# Mutating an antibody Fv against an HTH cro/C1-type domain-containing protein

The target was an HTH cro/C1-type domain-containing protein, with this sequence: MDNHFVNTTEEEILNFYQNISKIVRNVRQKKGISQLDLALEIGIKSVAFYSNCESCRYGKHFNLEHLYKISKALDIDICSFFKYT

The starting Fv, numbered sequentially along each chain, was: VH: QVQLVESGGGVVRPGRSLRLSCAASGFTFSDYDYNWVRQAPGKGLEWVAYISIDPRLKYYRDSVKGRFTISRDDSKNTLYLQMNSLRTEDTAVYYCARVKPLFDVNGNLFDIMDVWGLGTTVTVSS VL: DIVMTQSPLSLSVTPGEPASISCRSSQSLLSEDGLNLLDWYLQKPGHSPQLLIYLASERASGVPDRFSGSGSGTEYTLKISRVEAEDVGVYYCMQNLRYPLTFGQGTKLEIK

Backbone model:
Amino acid sequence: MDNHFVNTTEEEILNFYQNISKIVRNVRQKKGISQLDLALEIGIKSVAFYSNCESCRYGKHFNLEHLYKISKALDIDICSFFKYT
Amino acid sequence: QVQLVESGGGVVRPGRSLRLSCAASGFTFSDYDYNWVRQAPGKGLEWVAYISIDPRLKYYRDSVKGRFTISRDDSKNTLYLQMNSLRTEDTAVYYCARVKPLFDVNGNLFDIMDVWGLGTTVTVSS
Amino acid sequence: DIVMTQSPLSLSVTPGEPASISCRSSQSLLSEDGLNLLDWYLQKPGHSPQLLIYLASERASGVPDRFSGSGSGTEYTLKISRVEAEDVGVYYCMQNLRYPLTFGQGTKLEIK
Repeated sequence: MDNHFVNTTEEEILNFYQNISKIVRNVRQKKGISQLDLALEIGIKSVAFYSNCESCRYGKHFNLEHLYKISKALDIDICSFFKYT
Repeated sequence: QVQLVESGGGVVRPGRSLRLSCAASGFTFSDYDYNWVRQAPGKGLEWVAYISIDPRLKYYRDSVKGRFTISRDDSKNTLYLQMNSLRTEDTAVYYCARVKPLFDVNGNLFDIMDVWGLGTTVTVSS
Repeated sequence: DIVMTQSPLSLSVTPGEPASISCRSSQSLLSEDGLNLLDWYLQKPGHSPQLLIYLASERASGVPDRFSGSGSGTEYTLKISRVEAEDVGVYYCMQNLRYPLTFGQGTKLEIK
């Protein structure tokens, strides 16, 4: 049975996360904050893991807890991360 | 026609306040971010402040932090700059500029200031 | 703060001849996404600024193809292949990499 209420693709879901991460990167870069400094501030011990989330490489993406902490570190409403989704 | 029009400039003594307005027409005001940029007489351009679509996200040049407040009222299609504790070095023409978000072919986010207002003159003198 | 330095600060050109304006930044303007976040503006006498070039080399809507931009990192150039009378004004480069946004000092273009 192929009938369902929501039809999403892997590409569509990847684009969703990519758009969130693009906003995070844009705000972080405009503030002059390195990936290392932001990762440390939000308690991510691996800057490589942070970098993969910010670029959506290797199946990584930010989760809601990450986005909440990033919103506090960047002093921005968490809802702003979704404005291009 | 897409347009931004500033108002509220004038001549004031140091220590006084002014509120600048920037009225938008011909486009959806709430879809954009905005800058204020100023130009002292005979001088170059100087960025003053930024406000995002999320009005809590604001940035100021150091020399105006704590004295100037950028704000927006999307229901009135108007951008504001509240300027307190004015100094003679704040004397300038003040422009508002629309910030348009764009994506490159690889989906990378950037922006441009594609529409500028006409300017309003602020003179702070003793 | 990223310091933007233009040269020359004044330029007098015979109509129909080329013009070239340089802009140097104190830090690379290459974003982490590989974009050169350098824009050029023209302010004609008595007018507000208008966008000419963005991303170092992309012409804004309505800008004639005699205007071209090039460069990367810390060094950028605006070229006008054949200067016309309407090109008179002050040219500014601006970095859009991080706050505070900063402009060059301006280059005044005049007709000989």

All structures and binding effects here were predicted by a model, and experiments might show otherwise.

## 1. Heavy p.Phe103Lys and light p.Glu32Trp/p.Leu97His

In the starting template, heavy Phe103 rested against target Tyr84 and light Leu97 against target Gln29, while light Glu32 formed salt bridges with target Arg25 and Arg28. With these mutations in place, the target was predicted to be engaged far worse than by the template.

No reliable bound arrangement emerged. Tryptophan could not have kept the salt bridges, a plausible cost, although any of the mutations may have contributed.

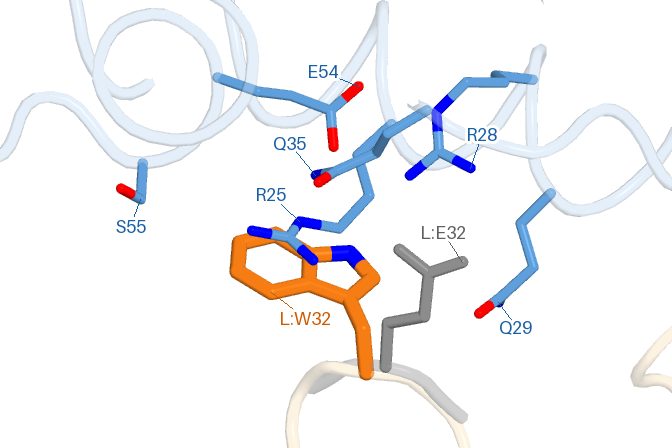
Light p.Glu32Trp is overlaid on the template's pose, with the old side chain gray, the new one orange and target residues, including Arg25, Arg28 and Gln29, blue. The close-ups each come from a single predicted structure, whose polar contacts are dashed; the description keeps to bonds found in a majority of the models.

## 2. Light p.Asn96Gln

Light Asn96, in CDR-L3, hydrogen-bonded to target Lys30 through both backbone and side chain. Assessed against the target, the variant showed a predicted loss in affinity and was set aside.

Its placement on the target was uncertain. Glutamine kept the amide but added a methylene group, suggesting that the site depended on asparagine's shorter reach.

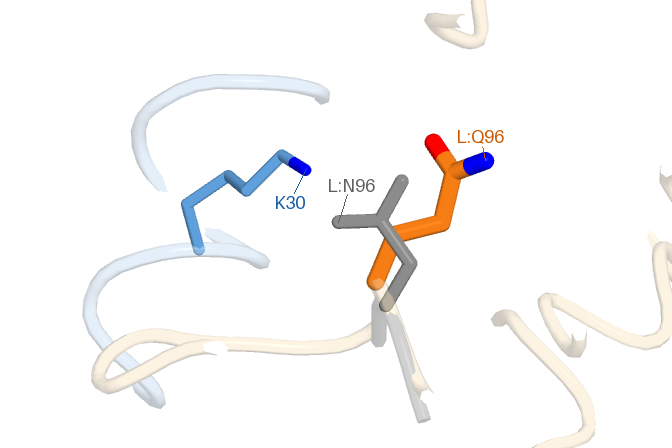
Light p.Asn96Gln is shown with target Lys30.

## 3. Heavy p.Ser52Arg/p.Leu57Asp

In CDR-H2, heavy Ser52 only grazed target Lys83, and heavy Leu57 lay against target Ile76. The computed verdict was improved binding, and the variant became the template.

Heavy Arg52 took over the contact with target Ile76, while heavy Asp57 formed a salt bridge with target Lys31. Heavy Asp111 also paired with target Lys30. Adding charge pairs while preserving packing probably helped, though the credit could not be divided here.

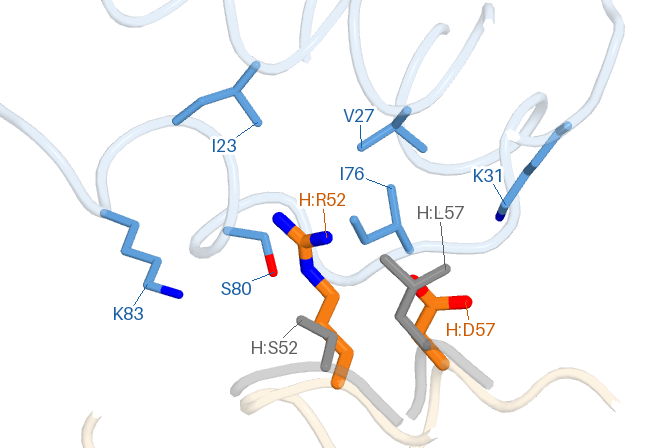
Heavy p.Ser52Arg/p.Leu57Asp is shown with target residues including Lys31, Ile76 and Lys83.

## 4. Light p.Ser31Asn

Light Ser31, in CDR-L1, made marginal contact with target Gln29. In the model, the mutation appeared to help binding, and it was carried forward.

Asparagine's own contact was equally marginal, but neighbouring light Glu32 gained a backbone hydrogen bond to target Arg25 and recovered its salt bridge there. The benefit may therefore have come from positioning the loop.

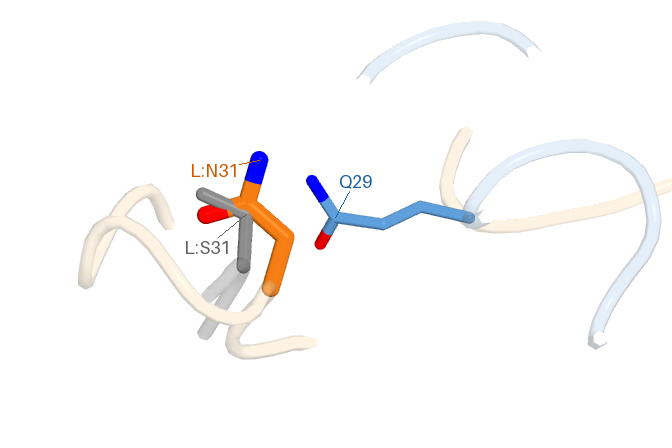
Light p.Ser31Asn is shown with target Gln29.

## 5. Heavy p.Asp54Lys/p.Arg56Tyr and light p.Asn96Tyr

Heavy Asp54 and Arg56 both touched target Asp77, the former bringing like charges together, and light Asn96 hydrogen-bonded to target Lys30. The prediction was that these mutations greatly weakened binding, so the template stood.

Neither new heavy residue held a contact, and light Tyr96 touched target Lys30 without hydrogen bonds. Reversing the charge at heavy position 54 thus yielded no salt bridge, while the lost hydrogen bonds probably added to the cost.

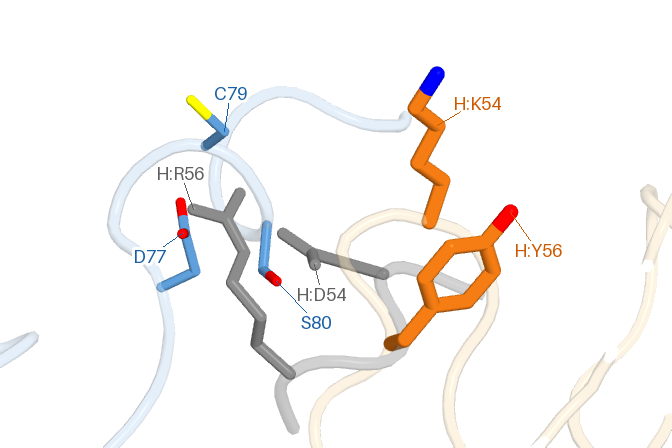
Heavy p.Asp54Lys/p.Arg56Tyr is shown with target Asp77, Cys79 and Ser80.

## 6. Heavy p.Leu109Tyr and light p.Leu101Asp

Heavy Leu109, in CDR-H3, sat against target Ile23, Asn26 and Tyr84, while light Leu101 scarcely reached target Lys30. With both mutations in place, modelled engagement was worse than the template's, and neither was kept.

Heavy Tyr109 retained the same partners, and light Asp101 formed a salt bridge with target Lys30. However, heavy Asp111 lost its bridge to that lysine, and CDR-L1 lost some contact with target Arg25. The new acid may merely have displaced an existing partner.

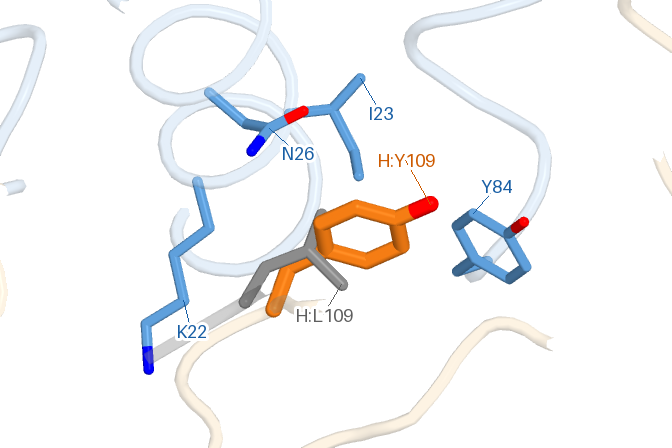
Heavy p.Leu109Tyr is shown with target Lys22, Ile23, Asn26 and Tyr84.

## 7. Heavy p.Pro101Val/p.Phe103Arg

Heavy Pro101 and Phe103 both leaned on target Tyr84, and the phenylalanine also met target Lys22. This variant showed a computed gain in affinity and became the template.

Heavy Val101 kept the packing, and heavy Arg103 hydrogen-bonded to the backbone of target Tyr84. That tyrosine also gained a hydrogen bond with heavy Asp33 and contact with heavy Arg52 and Ile53, while parting from heavy Leu109. This rearrangement probably explained the pair's benefit.

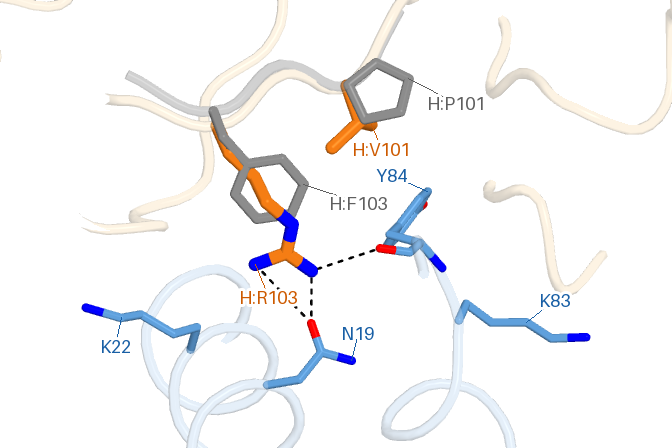
Heavy p.Pro101Val/p.Phe103Arg is shown with target Asn19, Lys22, Lys83 and Tyr84.

## 8. Heavy p.Ile53Val

Heavy Ile53 lay against target Lys83 and Tyr84. The model's verdict was essentially unchanged binding, and the template was retained.

Valine reached the same residues, suggesting that isoleucine's extra carbon contributed little.

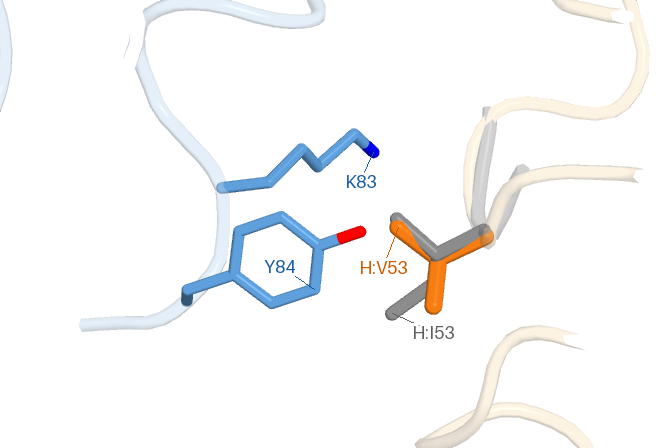
Heavy p.Ile53Val is shown with target Lys83 and Tyr84.

## 9. Heavy p.Arg103Tyr and light p.Glu32Leu

Heavy Arg103 bonded to the backbone of target Tyr84, and light Glu32 paired with target Arg25 and Arg28. The mutations appeared to hurt predicted binding severely and were dropped.

Heavy Tyr103 preserved the hydrogen bond. Light Leu32 kept a backbone bond to target Gln29 but formed no salt bridges, making the missing charge the likelier cause.

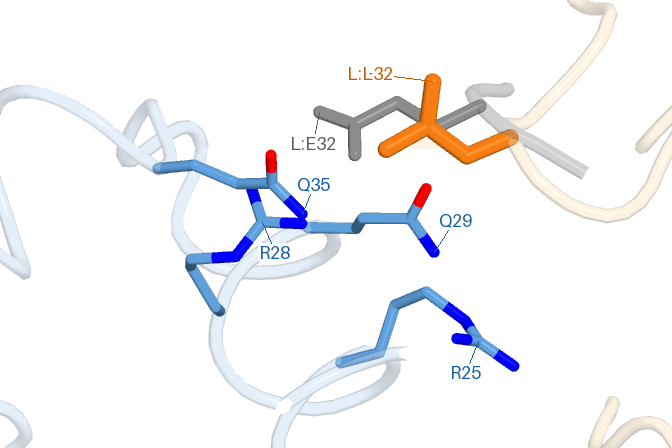
Light p.Glu32Leu is shown with target Arg25, Arg28, Gln29 and Gln35.

## 10. Heavy p.Leu109Asn and light p.Leu97Gln

Heavy Leu109 covered target Ile23 and Asn26, whereas light Leu97 only brushed target Gln29 and Lys30. The calculation indicated that the pair greatly weakened binding, and the template stayed.

Light Gln97 remained peripheral, but heavy Asn109 gave up the packing and hardly reached target Lys22. Losing nonpolar cover over target Ile23 was the more plausible cause, although it was not tested alone.

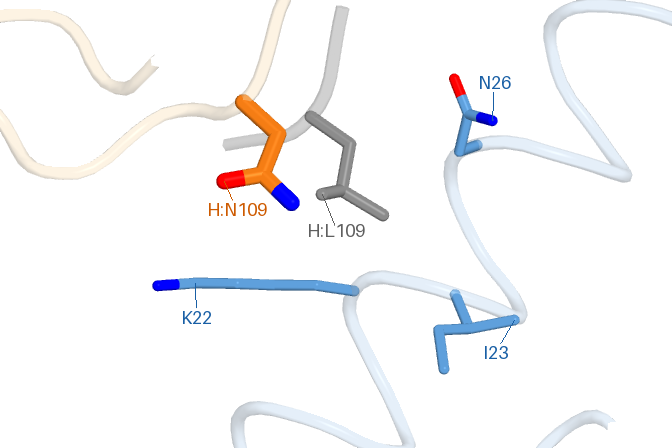
Heavy p.Leu109Asn is shown with target Lys22, Ile23 and Asn26.

## 11. Heavy p.Arg52Ser

Heavy Arg52 rested on target Tyr84. With the original serine back in place, the target was predicted to be engaged worse than by the template, so arginine remained.

Serine hydrogen-bonded to target Lys83 but no longer met the tyrosine. This single mutation isolated arginine's advantage in this template, probably the packing afforded by its long side chain.

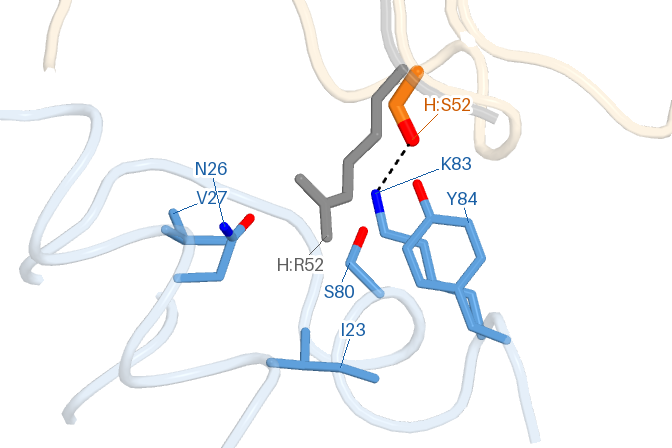
Heavy p.Arg52Ser is shown with target residues including Ser80, Lys83 and Tyr84.

## 12. Heavy p.Arg103Trp and light p.Tyr99Trp

Heavy Arg103 bonded to the backbone of target Tyr84, while light Tyr99 lay against target Lys30 and shared a backbone hydrogen bond with it. The variant registered a loss in predicted affinity and was discarded.

Both tryptophans kept those interactions, the heavy one also reaching target Asn19 and Lys22, and the light one target Lys31. Target Lys22 exchanged a hydrogen bond with heavy Asn106 for a salt bridge with light Asp33. These contacts did not clearly explain the loss.

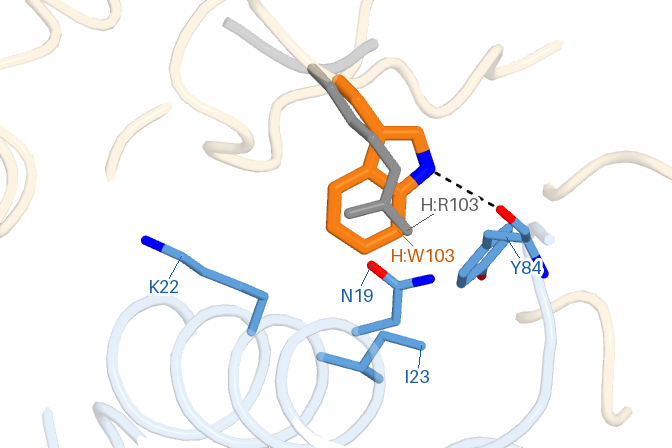
Heavy p.Arg103Trp is shown with target Asn19, Lys22, Ile23 and Tyr84.

## 13. Heavy p.Arg52Tyr and light p.Asn96Tyr

Heavy Arg52 contacted target Tyr84, and light Asn96 hydrogen-bonded to target Lys30. The computed verdict was sharply reduced binding, leaving the template unchanged.

Heavy Tyr52 settled against target Val27 instead, and light Tyr96 found no lasting partner. Both losses probably mattered, since replacing either original residue alone had already been unfavourable.

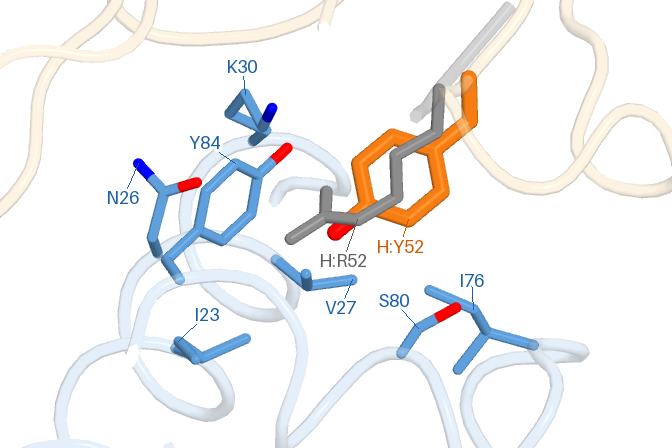
Heavy p.Arg52Tyr is shown with target residues including Val27, Lys30 and Tyr84.

## 14. Heavy p.Ile53Val/p.Arg56Gly and light p.Glu58Lys

Heavy Ile53 touched target Lys83 and Tyr84, heavy Arg56 formed a salt bridge with target Asp77, and light Glu58 had no persistent target contact. Together the mutations appeared to help modelled binding, and the variant became the template.

Heavy Val53 kept its partners, while neither heavy Gly56 nor light Lys58 engaged the target. Heavy Asp54 escaped the like charge of target Asp77 and bonded through its backbone to target Lys83, and heavy Pro55 met target Asp77. Glycine may have let CDR-H2 relax, since the valine alone had been neutral, but a contribution from light Lys58 could not be excluded.

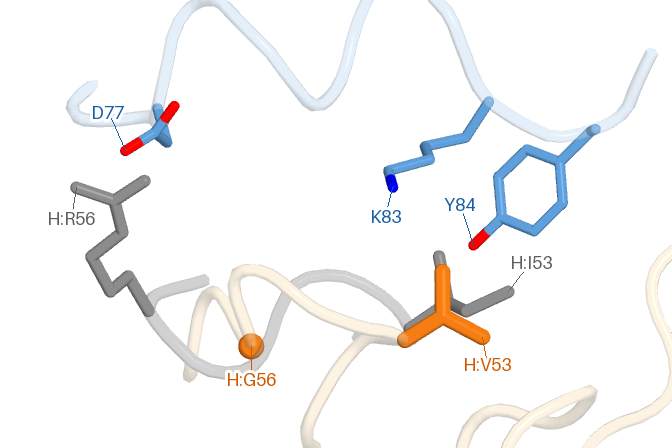
Heavy p.Ile53Val/p.Arg56Gly is shown with target Asp77, Lys83 and Tyr84.

## 15. Heavy p.Asp33Arg and light p.Glu32His

Heavy Asp33 touched and hydrogen-bonded to target Tyr84, and light Glu32 bridged target Arg25 and Arg28. The prediction was that these mutations greatly weakened binding, and they were not kept.

Heavy Arg33 maintained the tyrosine contacts and bonded to the backbone of target Thr85, but heavy Val53 and Asp54 lost contacts. Light His32 touched target Arg25 without a salt bridge. Both the missing light-chain acid and the disturbance of CDR-H2 may have contributed.

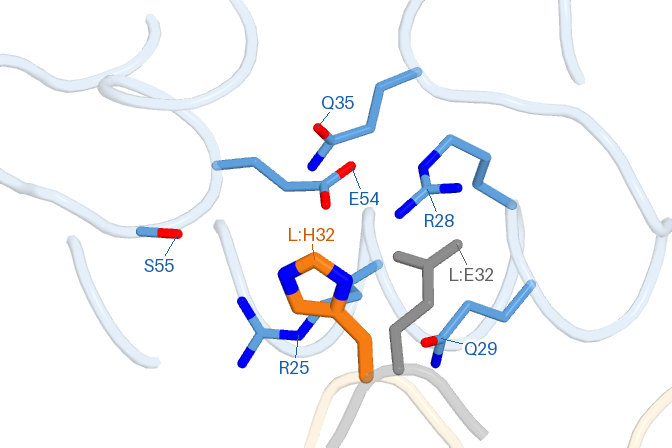
Light p.Glu32His is shown with target residues including Arg25, Arg28 and Gln29.

## The resulting design and the target's preferences

Variant 14 was the best overall, with predicted binding far better than at the start and a confidently modelled interface. It carried heavy p.Ser52Arg/p.Ile53Val/p.Arg56Gly/p.Leu57Asp/p.Pro101Val/p.Phe103Arg and light p.Ser31Asn/p.Glu58Lys.

Its sequence was: VH: QVQLVESGGGVVRPGRSLRLSCAASGFTFSDYDYNWVRQAPGKGLEWVAYIRVDPGDKYYRDSVKGRFTISRDDSKNTLYLQMNSLRTEDTAVYYCARVKVLRDVNGNLFDIMDVWGLGTTVTVSS VL: DIVMTQSPLSLSVTPGEPASISCRSSQSLLNEDGLNLLDWYLQKPGHSPQLLIYLASKRASGVPDRFSGSGSGTEYTLKISRVEAEDVGVYYCMQNLRYPLTFGQGTKLEIK

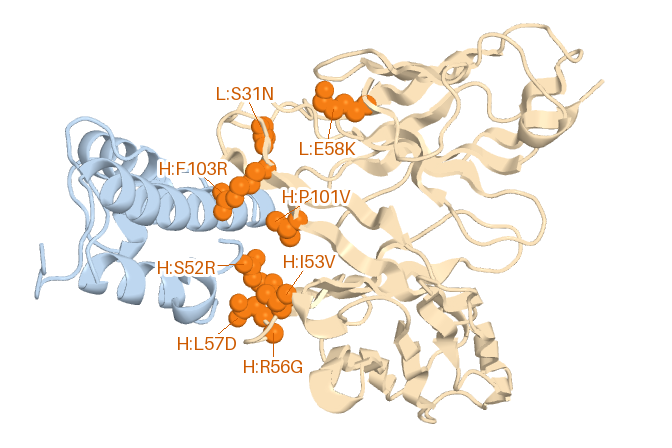
The final complex is shown with the target pale blue, the binder pale orange and side chains that differ from the start as orange spheres.

On the light chain, the predictions favoured an acid at position 32 facing target Arg25 and Arg28, with asparagine beside it at position 31. Target Lys30 was best served by the short amide of light Asn96, the backbone and packing of light Tyr99, and the charge of heavy Asp111.

On the heavy chain, they favoured surrounding target Tyr84 with a long arginine at position 52, branched nonpolar residues at 53 and 101, and hydrogen bonds from heavy Asp33 and Arg103. Nonpolar heavy Leu109 suited target Ile23 and Asn26. Heavy Gly56 and Asp57 were favoured within combinations, the aspartate ending against target Ile76 and hydrogen-bonded to target Ser80 and the backbone of target Asp77.

The predictions argued against enlarging light Asn96 or shortening heavy Arg52. On the evidence of combined mutations, they also disfavoured removing the charge of light Glu32, making heavy position 109 small and polar, adding a competing acid near target Lys30, and placing tryptophans at heavy 103 and light 99.